A binder for the PH domain of mouse RalGPS2, a Ras-specific guanine nucleotide-releasing factor, faces a mixed chemical problem. The site combines positively charged side chains, exposed backbone groups and hydrophobic patches, and any polar group that the binder shields from water needs a new partner.

Target sequence: AVTIQGVLRRKTLLKEGKKPTVASWTKYWAALCGTQLFYYAAKSLKATERKHFKSTSNKNVSVVGWMVMMADDPEHPDLFLLTDSEKGNSYKFQAGSRMNAMLWFKHLSAACQ

Starting minibinder, 79 residues: SDFFELSIEEQIAAVEAALDKLEAAEAAGISGGEEIDDLDDVPFLFLTYLYNNFSKGEREEFFAQNPDLAARILRFLDQ

All structures and effects on binding here are computed predictions, not laboratory measurements. Each trial changes the baseline, meaning the best design so far.

Q: Evaluate the effect of Ile30Glu/Lys56Glu on the binder's affinity for the target.

A: Predicted affinity decreases. Neither position, 30 in a loop or 56 in helix 3, steadily touches the target before or after, although binder Leu45 loses contact with target Gly96. The effect may be indirect and cannot be assigned to either change. The baseline stays.

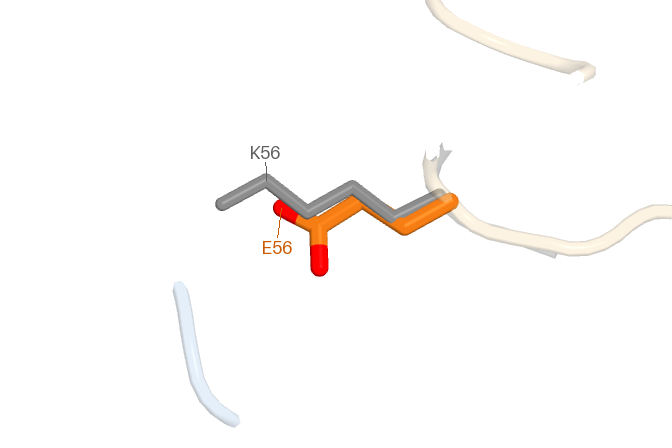
Lys56Glu, with the old binder overlaid on the new pose, the old side chain gray and the new orange; target residues, otherwise blue, are too distant to appear. These views use one predicted model apiece and draw its polar contacts as dashes; a bond that most other predictions lack is treated as absent in the text.

Q: So if I introduce Asp38Arg, does binding go down?

A: No, it is predicted to go up. Asp38, in helix 2, only grazes target Arg9, and the arginine finds no lasting partner, so the contacts do not explain the gain. Asp38Arg joins the baseline.

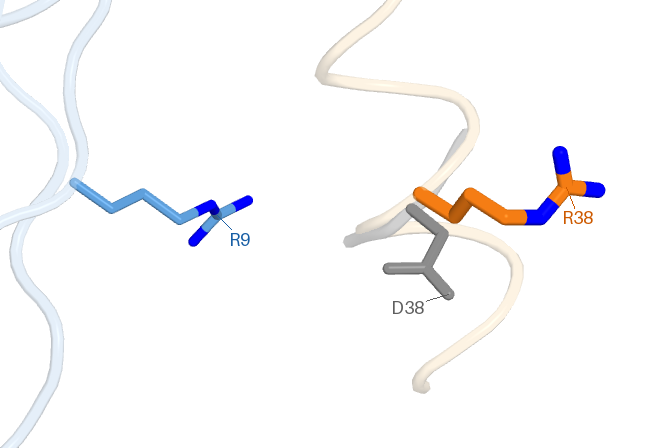
Asp38Arg beside target Arg9.

Q: Tell me whether Asp2Met leaves binding better or worse than the baseline.

A: Far worse, by prediction. From its loop, Asp2 hydrogen-bonds to target Ser97 and to the backbone of Arg98 and Met99. A carboxylate suits the exposed amides at the start of a helix, and methionine cannot replace those bonds, which probably explains why the variant cannot be placed reliably. Asp2 stays.

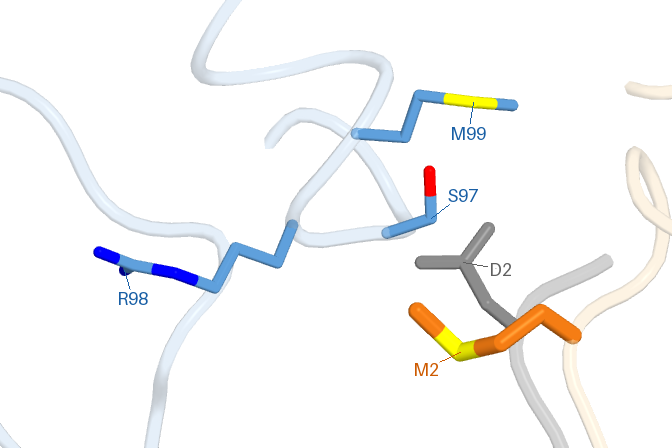
Asp2Met with target Ser97, Arg98 and Met99.

Q: Briefly: Thr48Ile and binding?

A: It severely impairs predicted binding. Thr48, in helix 2, rests against target Gly6 and hydrogen-bonds to the backbone of target Val7. Isoleucine keeps the branching but adds bulk and lacks the hydroxyl, likely a poor trade so close to a strand. No dependable complex emerges, and Thr48 remains.

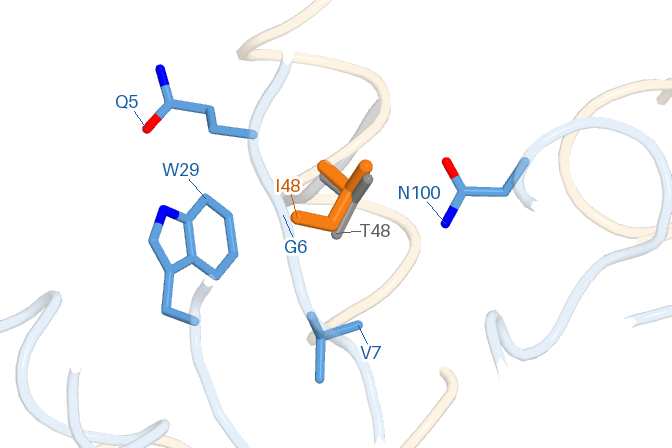
Thr48Ile on the baseline pose, near target Gln5, Gly6 and Val7.

Q: Determine whether the Asn52His variant retains, exceeds, or falls short of the baseline's binding.

A: It is predicted to fall far short. Asn52, in helix 2, hydrogen-bonds to the backbone of target Gln5, whereas the histidine variant has no settled placement. Histidine can form hydrogen bonds too, but its ring may not match the amide's geometry. Asn52 is kept.

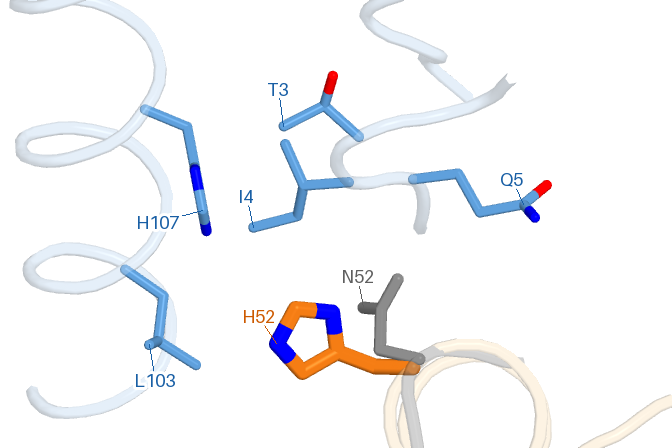
Asn52His on the baseline pose, near target Ile4, Gln5 and Leu103.

Q: Is Asp41Ile/Leu47Val tolerated without loss of affinity?

A: No, much of the predicted affinity is lost. In helix 2, Asp41 forms salt bridges with target Arg9 and Lys27, while Leu47 lies against target Trp29 and Leu45. The variant's position becomes uncertain. The missing charge, the shorter hydrophobic reach or added β-branching in a helix could each be responsible. Neither change is kept.

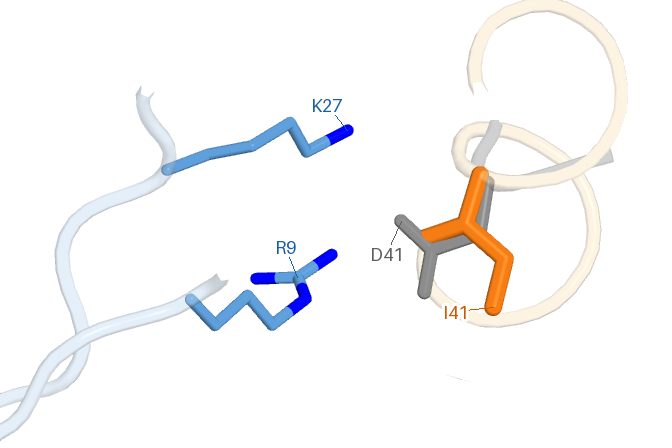
Asp41Ile on the baseline pose, with target Arg9 and Lys27.

Q: Evaluate the effect of Thr48Trp on affinity.

A: Computed affinity decreases sharply, and no convincing binding mode remains. Tryptophan is much larger than the threonine that fits against target Gly6 and Val7. Together with isoleucine, it suggests a need for small size, a hydroxyl, or both. Thr48 stays.

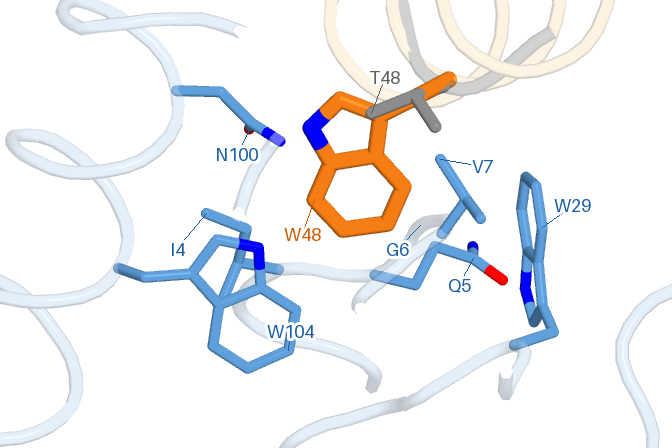
Thr48Trp on the baseline pose, amid target Gly6, Val7, Trp29 and Trp104.

Q: If I introduce Asp40Glu, does binding go down?

A: No, modelled binding goes up. In the baseline, this helix 2 aspartate pairs with target Lys27 alone; glutamate bridges to both Lys27 and Lys43. The extra methylene plausibly gives the same charge a better reach. Binder Phe76 also settles against target Lys43. Asp40Glu is carried forward.

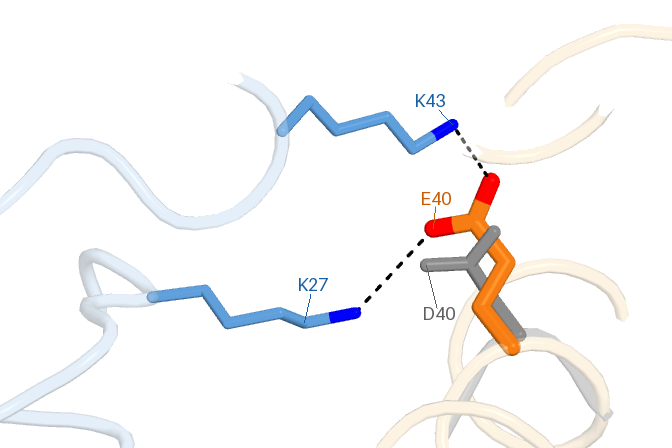
Asp40Glu with target Lys27 and Lys43.

Q: Tell me whether Leu45Arg in the binder leaves binding better or worse.

A: Much worse in the prediction. Both side chains touch target Gly96 from helix 2, but arginine brings a positive charge close to target Arg9. Binder Asp2 also loses its backbone bonds to target Arg98 and Met99 and its packing against Met99, suggesting that repulsion disturbs the wider interface. The leucine stays.

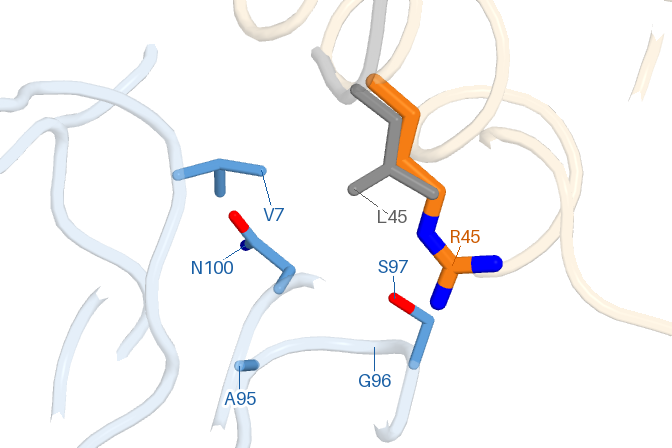
Binder Leu45Arg near target Val7, Gly96 and Ser97.

Q: Briefly: Phe44Leu and binding?

A: It improves predicted binding. Phe44, in helix 2, contacts target Val7, Lys27, Ala42 and Lys43; leucine keeps only the nonpolar Val7 and Ala42. The backbone hydrogen bond of binder Asp37 moves from target Arg9 to Lys27, binder Leu45 reaches target Val7, and the backbone of binder Phe76 bonds to target Lys43. Meanwhile binder Glu40 releases target Lys27, and binder Tyr51 leaves target Trp29. The smaller side chain may let the helix seat better overall. Phe44Leu enters the baseline.

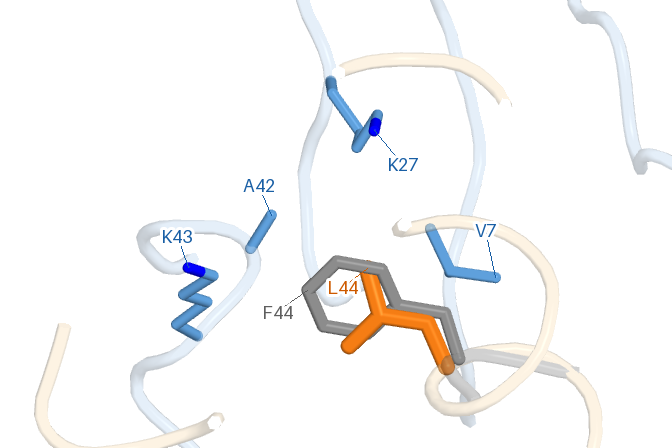
Phe44Leu among target Val7, Lys27, Ala42 and Lys43.

Q: Determine whether Leu77Glu retains, exceeds, or falls short of the baseline's binding.

A: Its computed binding falls far short. Leu77, in helix 4, nestles against target Lys43 and Leu45, which glutamate merely brushes. Binder Leu44 gains contact with target Lys27, but binder Asp37 loses its backbone bond there, and binder Phe76 stops packing against Lys43. Despite the nearby lysine, this spot seems to favor a nonpolar surface. Leu77 remains.

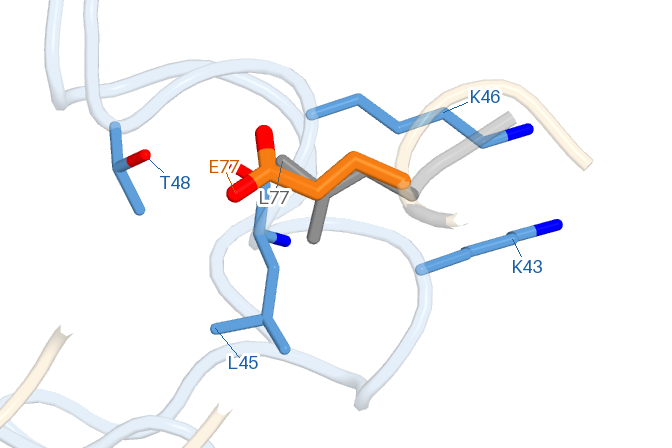
Leu77Glu with target Lys43, Leu45 and Lys46.

Q: Is Phe4Met/Glu5Ala tolerated without loss of affinity?

A: Yes, and predicted affinity even improves. In the binder's opening loop, Met4 covers target Ser97, Met99 and Asn100, as phenylalanine did. Ala5 gives up glutamate's salt bridge to target Arg98 and most of its contact with Met99. Flexible methionine may fit more comfortably, but neither change can be credited alone. Both are adopted.

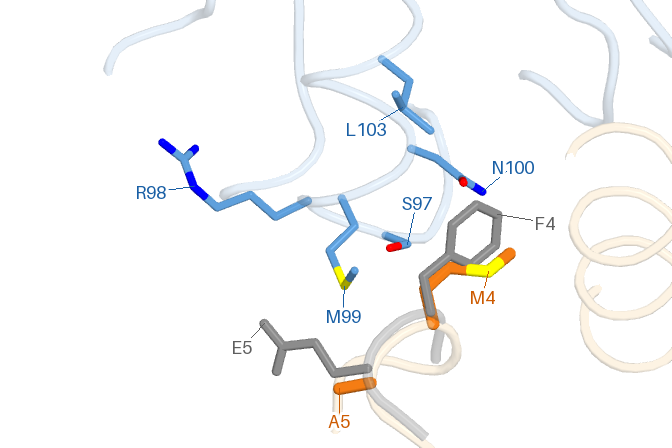
Phe4Met/Glu5Ala beside target Ser97, Arg98, Met99 and Asn100.

Q: Evaluate the effect of Asn52Val on affinity.

A: Expected affinity decreases steeply, with no trustworthy placement of the binder. Valine's side chain cannot hydrogen-bond to the backbone of target Gln5. Since histidine also fares badly, asparagine's particular shape and polarity probably matter, and it stays.

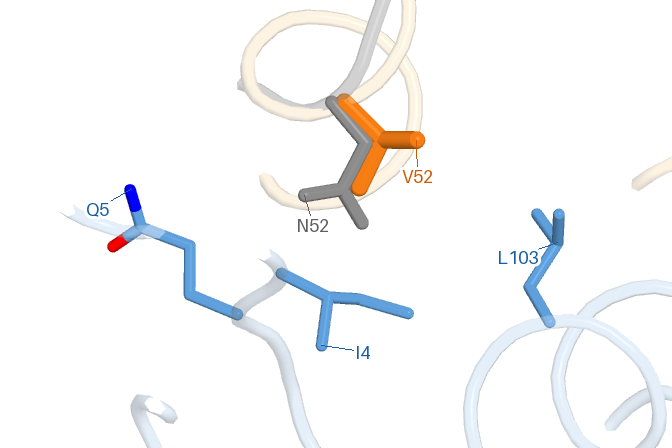
Asn52Val on the baseline pose, with target Ile4, Gln5 and Leu103.

Q: So if I introduce Asp37Leu/Tyr51Trp, does binding go down?

A: Yes, predicted binding drops heavily. In helix 2, Asp37 forms salt bridges with target Arg9 and Lys27, while Tyr51 lies against target Gln5, Trp29, Leu45 and Glu49 and hydrogen-bonds to the last. Leucine removes the charge, and tryptophan replaces the phenol with a larger ring system. Either could account for the poorly defined complex, and neither is kept.

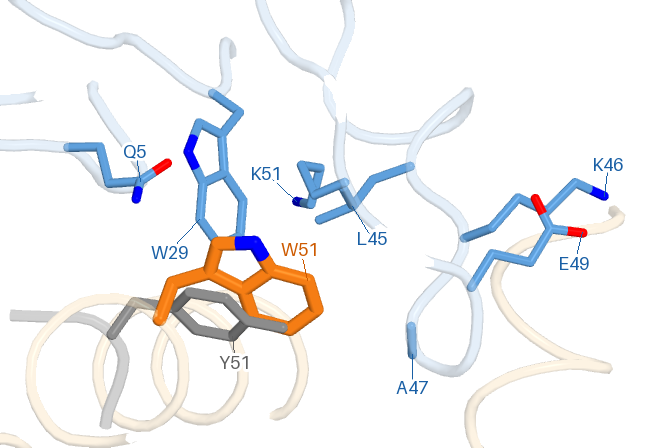
Tyr51Trp among target Gln5, Trp29, Leu45 and Glu49.

Q: Tell me whether Leu44Ile leaves binding better or worse than the baseline.

A: Far worse, as modelled. Leucine sits against target Val7 and Ala42, but its isomer yields no reliable arrangement. Phenylalanine and leucine are both accommodated here, so branching at the β-carbon may spoil the fit or strain the helix. Leu44 stays.

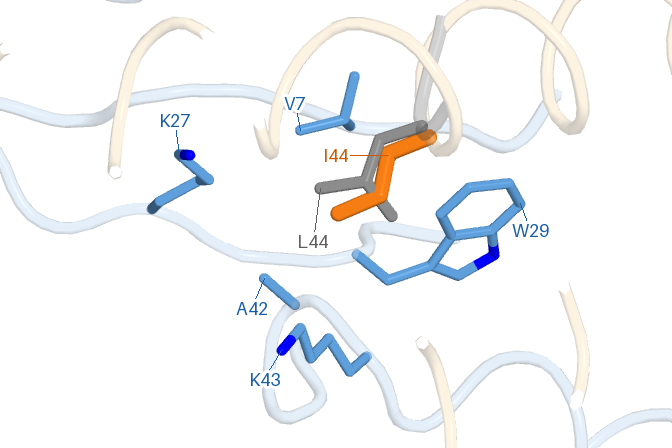
Leu44Ile on the baseline pose, near target Val7, Trp29 and Ala42.

Q: Briefly: Asp78Gln and binding?

A: It greatly impairs predicted binding, leaving the binder's placement unresolved. Asp78, in helix 4, has no steady target partner in the baseline, so direct contacts do not explain this. It does pair with target Lys46 in the starting design, and longer-range attraction may contribute. Asp78 is retained.

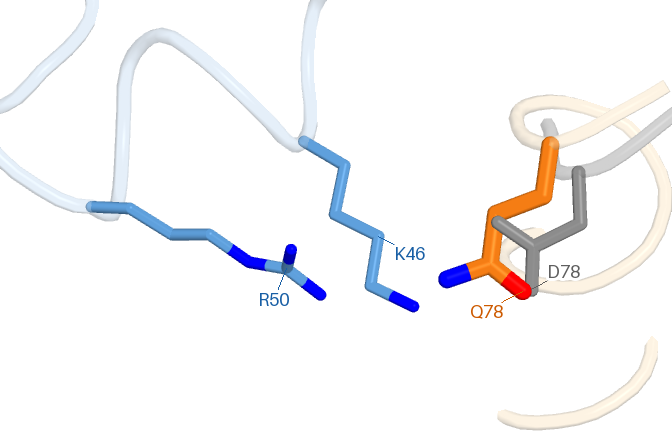
Asp78Gln on the baseline pose, with target Lys46 and Arg50.

The best design carries Phe4Met/Glu5Ala/Asp38Arg/Asp40Glu/Phe44Leu and is predicted to bind far better than the start.

Its sequence: SDFMALSIEEQIAAVEAALDKLEAAEAAGISGGEEIDRLEDVPLLFLTYLYNNFSKGEREEFFAQNPDLAARILRFLDQ

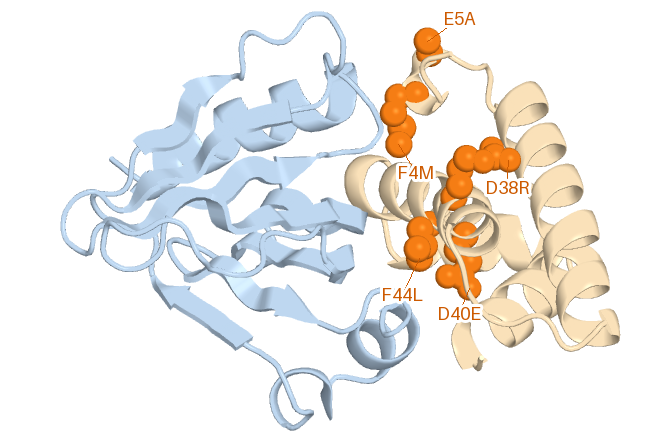
The final complex, with the target pale blue, the binder pale orange and side chains that differ from the start as orange spheres.

For this target, the predictions favor an interface centered on helix 2. Acidic Asp37, Glu40 and Asp41 meet the target's Arg9, Lys27 and Lys43 cluster. Binder leucines 44, 45 and 47 cover nonpolar surface around target Val7 and Trp29, and Tyr51 adds packing and a hydrogen bond to target Glu49. Compact, polar Thr48 and Asn52 bond to the target's strand backbone.

On one flank, the favored binder holds the region of target Ser97 with a carboxylate at 2 and a hydrophobic side chain at 4, best as Met4 alongside Ala5. On the other, it sets Phe76 and Leu77 against target Lys43. Binder Arg38 and Asp78 are preferred without steady contacts. In the binder, the predictions argue against replacing the backbone-bonding side chains at 2, 48 and 52, and against β-branching at 44, positive charge at 45, negative charge at 77 or a neutral amide at 78.